The target is an acyl carrier protein from Bacteroidota.

Target sequence: MNEEKLIEIVIEILKNAKKQIPANISMNMDLRNDLGLDSFNLAEMTVRIEDITGIDVFEAGVISTLQDAINRLK

Starting nanobody, numbered sequentially along the chain: QVQLQESGGGLVQAGGSLRLSCAASGNISNIIATGWYRQAPGKEREFVAGIIRSGVTDYADSVKGRFTISRDNAKNTVYLQMNSLKPEDTAVYYCAVVYLLSRRTHKFKDYWGQGTQVTVSS

A model of the two together, with the target as the first chain:
Amino acid sequence: MNEEKLIEIVIEILKNAKKQIPANISMNMDLRNDLGLDSFNLAEMTVRIEDITGIDVFEAGVISTLQDAINRLK
Amino acid sequence: QVQLQESGGGLVQAGGSLRLSCAASGNISNIIATGWYRQAPGKEREFVAGIIRSGVTDYADSVKGRFTISRDNAKNTVYLQMNSLKPEDTAVYYCAVVYLLSRRTHKFKDYWGQGTQVTVSS
Repeated sequence: MNEEKLIEIVIEILKNAKKQIPANISMNMDLRNDLGLDSFNLAEMTVRIEDITGIDVFEAGVISTLQDAINRLK
Repeated sequence: QVQLQESGGGLVQAGGSLRLSCAASGNISNIIATGWYRQAPGKEREFVAGIIRSGVTDYADSVKGRFTISRDNAKNTVYLQMNSLKPEDTAVYYCAVVYLLSRRTHKFKDYWGQGTQVTVSS
């Protein structure tokens, strides 16, 4: 799992939820405040990441940014 | 294939409290998130609070510090404790779940309850 793939997942989730997609998504963006992901969106993101990596990024606690998610996948 | 039943709504004075319940039945093993949305007259439905399978919770800014979402897995029920209620909290409150239809194709579906009215008088 790399940054490009994670951003693709976020874009797909935002599109399916009919939400605004930020023009430039960066890894330091906050999942909630910057990307607008609610807990329903985060649940979908978690399943997609787990299917690729075998890792539930929320298992060890709350994460805030895309960078936090990537750091748990290393 | 999932049914949701909300309860606990009603009329309350400003500053008061209510606890909403959302009981899930049917094929509940594939529910990956449960939450509450609300819709006031003339407004769009908005997110209130959610809880994901891992237990992480989330709240809209307008309700943080006043509302608490919790889950009782033995009863397949999610609760919304609403304290310090304000007239602007008046709305129909809907329980909703995200259901995993297919892990292989990443297909998800939202199921919704019928709604429960919350009215906060000034």

All structures and outcomes here are model predictions, not experimental results.

The V56I variant is predicted to bind about as well as the starting design, which remains the current lead. In the binder's CDR2, valine rests against the target's F58 and V62. Isoleucine keeps both and reaches G61, while elsewhere binder R53 loses its salt bridge to target E50. Gain and loss may offset each other.

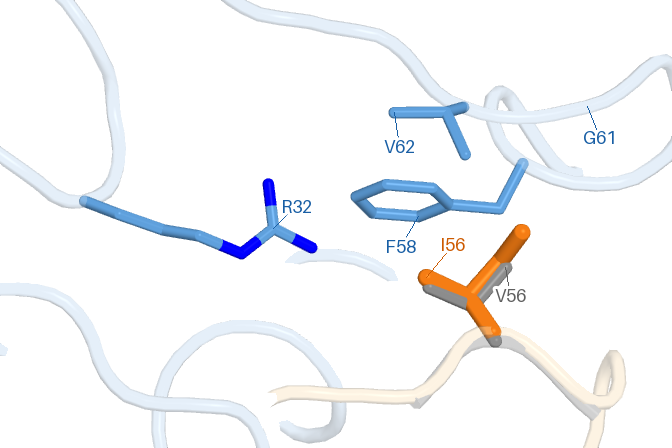
V56I near target R32, F58, G61 and V62, with the old side chain gray, the new one orange and target residues blue. These views use one predicted model apiece and draw its polar contacts as dashes; the text counts only contacts that most of the models share.

G35W gives a looser predicted binder than the current lead. This CDR1 glycine only grazes target F40, and with tryptophan the model finds no reliable binding pose. A likely reading is that the large ring takes space that F40 needs.

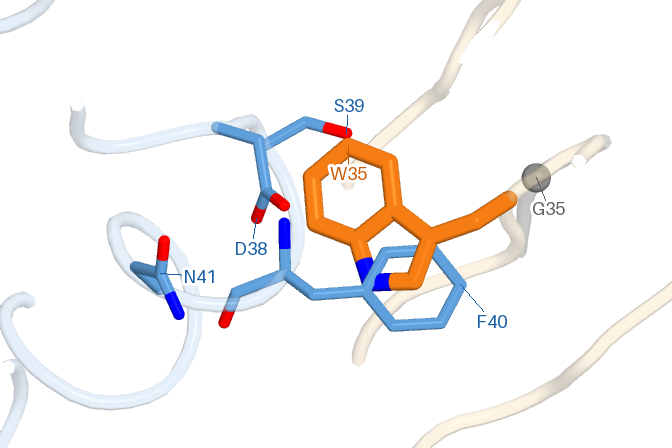
G35W laid onto the earlier design's pose, with target D38, S39, F40 and N41.

R103W leaves computed binding comparable to the current lead's. The CDR3 arginine forms salt bridges with target E50 and D51, whereas tryptophan lies against V47 and E50. Target F40 also gains contact with binder F47 and loses it with A33. Aromatic packing seems able to replace charge pairing here.

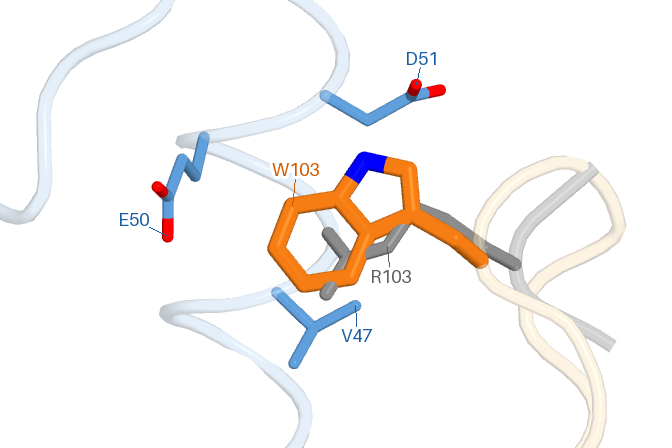
R103W with target V47, E50 and D51.

With D58I, the binder likely ranks alongside the current lead. The CDR2 aspartate pairs with target R32; isoleucine gives up that salt bridge but touches R32, S39 and L42. Binder F47 gains contact with target S39, and the backbone of binder Y59 hydrogen-bonds to R32. Against this, binder K64 comes near the similarly charged R32, and binder L100 leaves target V47. The salt bridge appears replaceable.

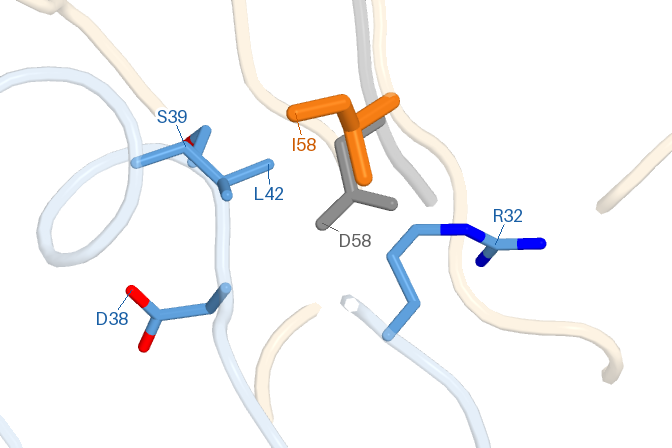
D58I with target R32, D38, S39 and L42.

The D110E variant is judged equivalent in predicted binding. The CDR3 aspartate only brushes target F40, and the longer glutamate settles against it. That extra contact brings no evident benefit.

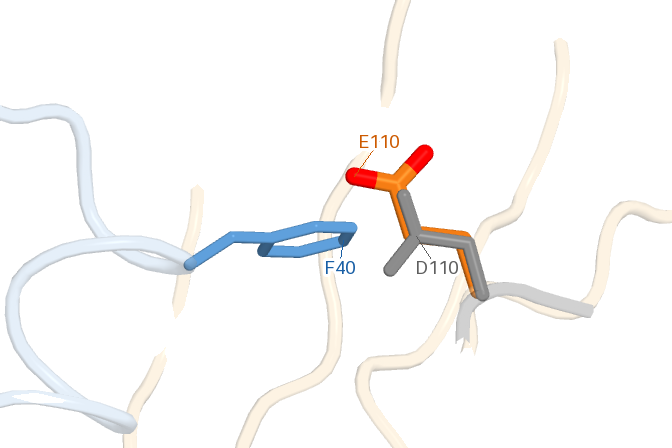
D110E with target F40.

V97I yields a binder modelled to be as tight as the current lead. Both side chains at this CDR3 position are marginal to target F40, although binder F47 picks up target S39. The added carbon probably has little target surface within reach.

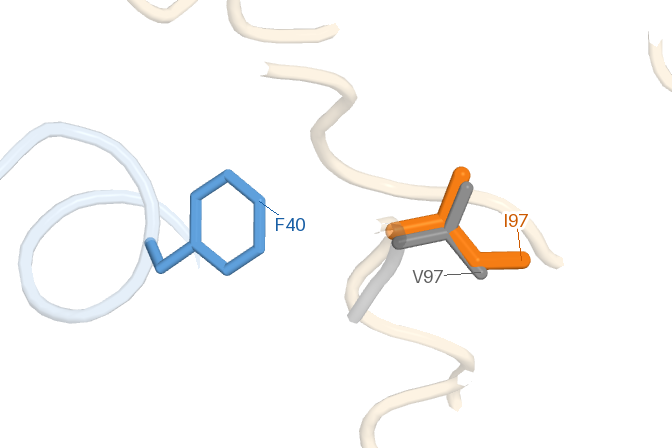
V97I with target F40.

For H106Y, expected target engagement is essentially unchanged. Histidine in CDR3 lies against target R48 and hydrogen-bonds to D51. Tyrosine does both and adds packing on D51, but binder R103 loses its salt bridge to that residue. Either polar ring seems to serve.

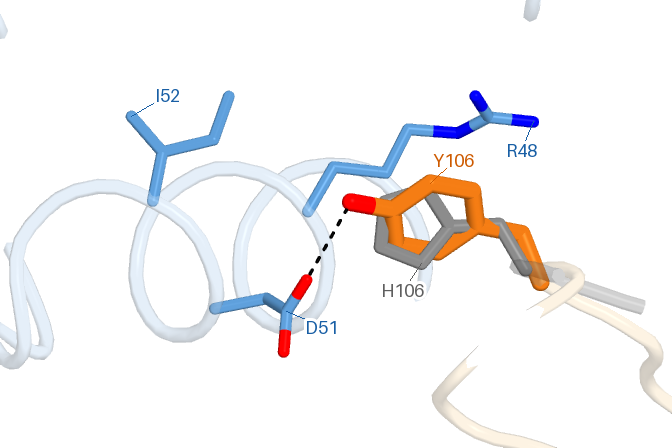
H106Y with target R48, D51 and I52.

With F108D, the binder likely ranks below the current lead. The CDR3 phenylalanine covers target E44 and V47, and the aspartate variant has no dependable pose. Removing a hydrophobic ring and placing a negative charge near E44 could both contribute.

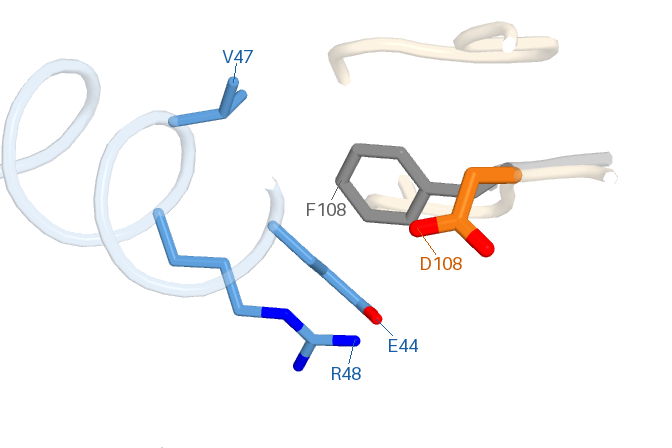
F108D with target E44, V47 and R48.

The V98R variant is predicted to bind far better and becomes the current lead. Valine in CDR3 simply touches target F40. Arginine preserves that contact, hydrogen-bonds to the F40 backbone and forms a salt bridge with target E44, while binder D110 also closes onto F40. Arginine plausibly suits this spot because its long aliphatic stem can pack while its charged tip reaches polar partners.

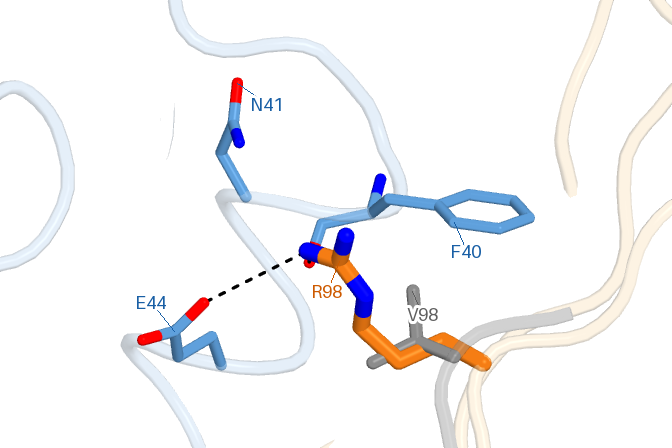
V98R with target F40, N41 and E44.

G35W, now on the lead carrying R98, gives a far looser predicted binder. Again, a glycine at the fringe of target F40 becomes a tryptophan, and no trustworthy pose emerges. The same result in both backgrounds suggests there is no room for the ring.

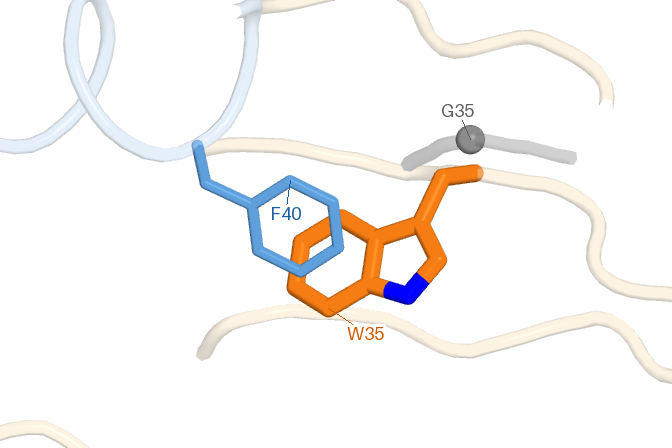
G35W with target F40.

I28T leaves computed binding about level with the current lead's. Neither residue at this CDR1 position makes lasting contact with the target, which fits the outcome. Elsewhere, binder R53 gains a salt bridge to target D56, without apparent advantage.

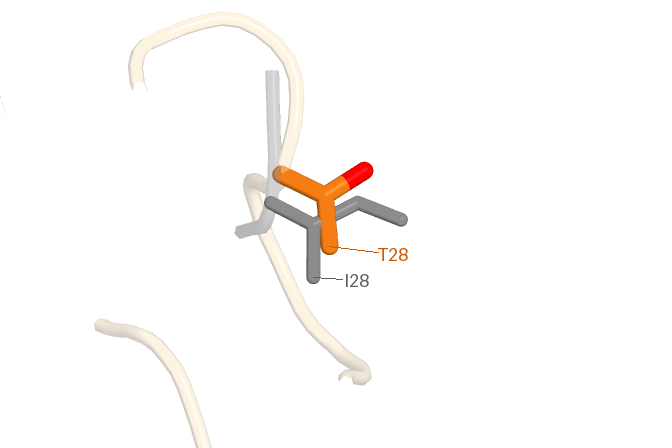
I28T, with no target residue close enough to be drawn.

With I52L, the binder likely ranks above the current lead, and it takes over that role. Both isoleucine and leucine at this CDR2 position sit against target S39, A43 and F58, so the contacts do not explain the gain. Leucine branches farther from the backbone and may fit this largely hydrophobic patch more comfortably.

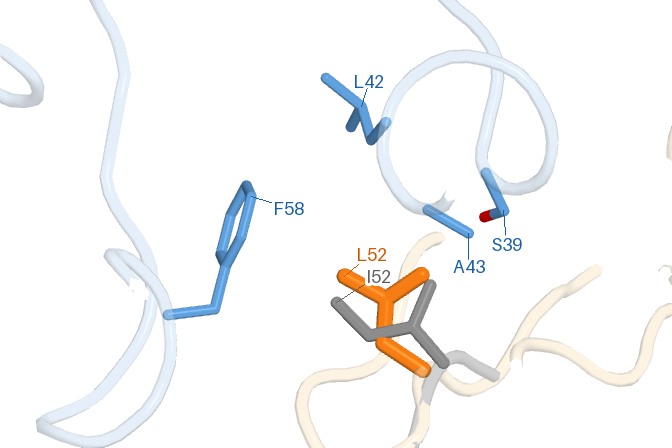
I52L with target S39, L42, A43 and F58.

The G50K variant is judged far worse in predicted binding. This CDR2 glycine lies just within reach of target S39, and lysine leaves the model without a convincing pose. Although the target is acidic, a long, charged side chain here probably crowds the interface or is buried without a partner.

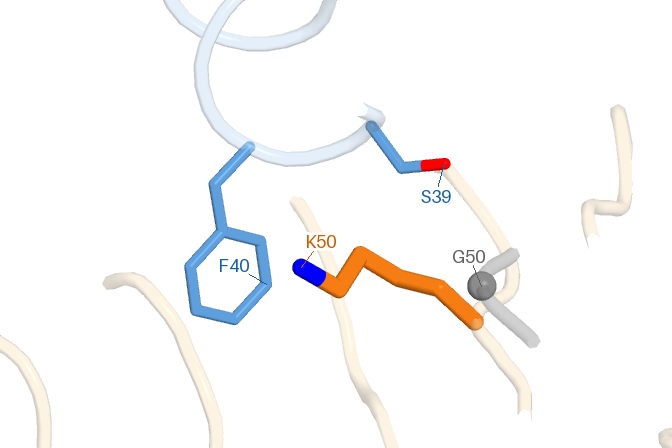
G50K with target S39 and F40.

F108W produces a binder expected to be looser than the current lead. Tryptophan retains phenylalanine's contact with target E44 but loses V47. Binder R103 also loses both its packing and its salt bridge with target D51, though binder D58 gains a hydrogen bond to the backbone of target S39. Together with F108D, this suggests that the site needs a hydrophobic ring of about phenylalanine's size.

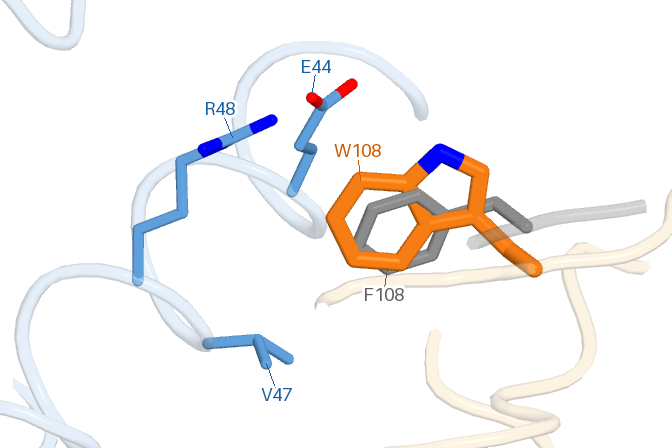
F108W with target E44, V47 and R48.

For S54E, modelled engagement is comparable to the current lead's. The CDR2 serine touches target F58. Glutamate keeps that and adds target D56, at the price of bringing like charges together. Binder F47 loses target S39, and binder R103 its salt bridge to target D51. The position seems tolerant, but the acid earns nothing overall.

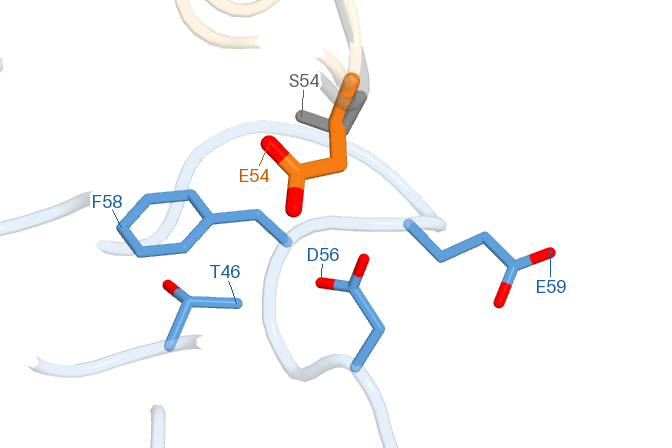
S54E with target T46, D56, F58 and E59.

With R103Y, the binder likely ranks level with the current lead. In place of arginine's salt bridges to target E50 and D51, tyrosine hydrogen-bonds to their backbone and rests against both, as well as V47. As with tryptophan, a large neutral side chain appears to make up for the missing charge.

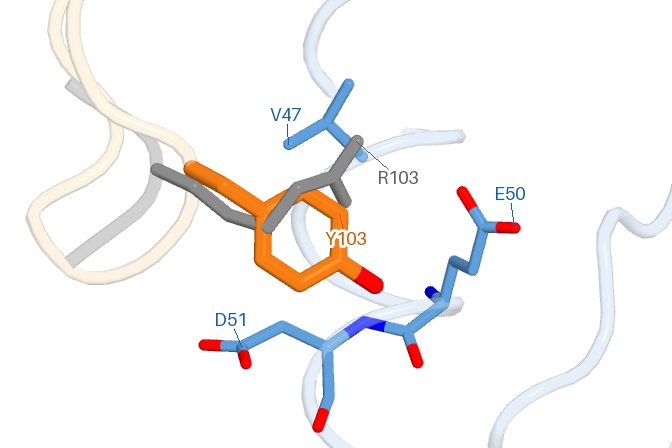
R103Y with target V47, E50 and D51.

The A33V variant is judged equivalent in predicted binding. Alanine in CDR1 contacts target F40, and valine extends this to S39 and A43. Binder D58 gains a hydrogen bond to target S39, but binder R103 loses its salt bridge to target D51 and binder D110 slips off F40. Local gains may be cancelled by losses farther away.

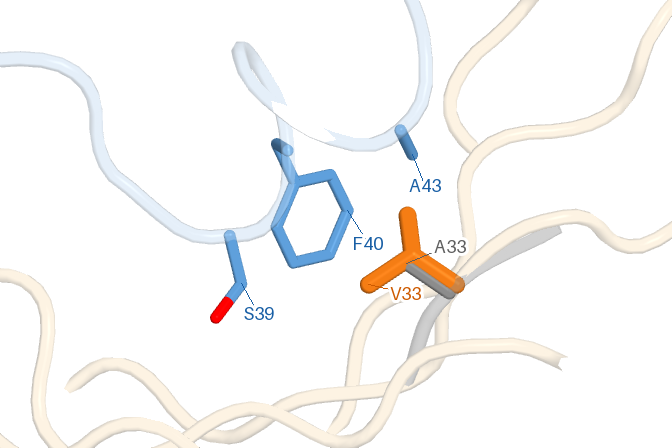
A33V with target S39, F40 and A43.

D58G gives a tighter predicted binder and becomes the current lead. Aspartate's packing and salt bridge with target R32 disappear, and glycine only skims R32 and S39. Meanwhile, the binder's framework F47 gains contact with target D38. Isoleucine also lost the salt bridge but was neutral, so removing the charge is probably not the whole explanation. Having no side chain may let the neighboring surfaces settle together.

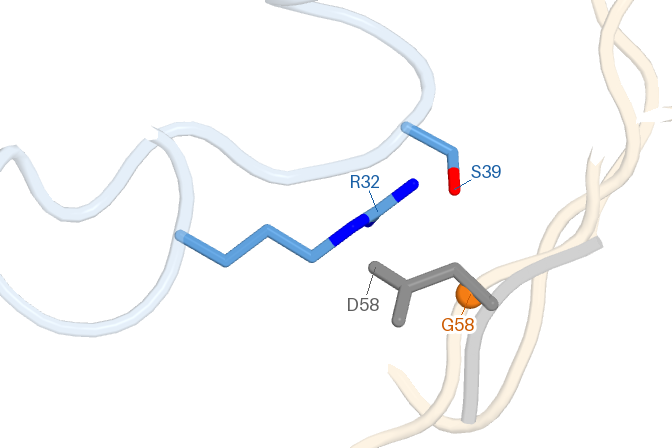
D58G with target R32 and S39.

The best design overall carries I52L/D58G/V98R. It has a confidently modelled interface and is predicted to bind far better than the starting nanobody.

Final sequence: QVQLQESGGGLVQAGGSLRLSCAASGNISNIIATGWYRQAPGKEREFVAGILRSGVTGYADSVKGRFTISRDNAKNTVYLQMNSLKPEDTAVYYCAVRYLLSRRTHKFKDYWGQGTQVTVSS

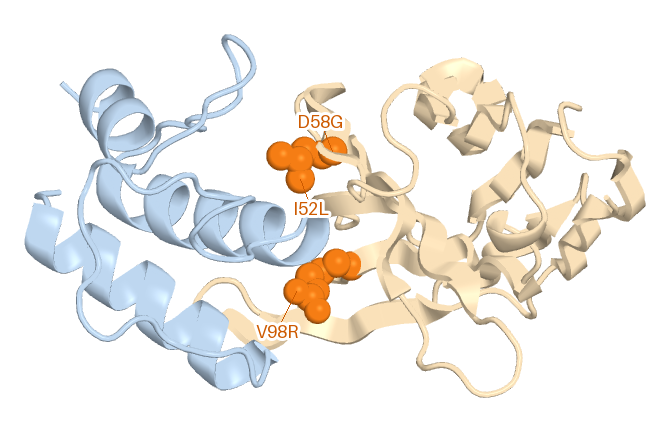
The final complex, with the target pale blue, the binder pale orange and side chains that differ from the start as orange spheres.

The predictions favor a binder that surrounds target F40, here with A33, Y37, A96, R98 and D110. Arginine at binder position 98 gives the largest computed gain, combining packing, a backbone hydrogen bond and a salt bridge to target E44. Hydrophobic residues cover the adjoining surface: leucine is preferred to isoleucine at position 52, against target S39, A43 and F58, and phenylalanine is preferred at 108, against target E44 and V47. Binder I32 and L100 also cover V47, though neither was varied.

Toward the edges, the predictions allow more choice. Binder position 103 accepts arginine, tryptophan or tyrosine near target E50 and D51, position 106 accepts histidine or tyrosine, and position 56 accepts valine or isoleucine. At binder position 58, glycine is favored over keeping the salt bridge to target R32.

The edits to avoid, by these predictions, are large side chains in place of binder G35 or G50, and either aspartate or tryptophan at 108. Added contacts alone often leave modelled binding unchanged, so a side chain's fit to the available space appears to matter more than how much it touches.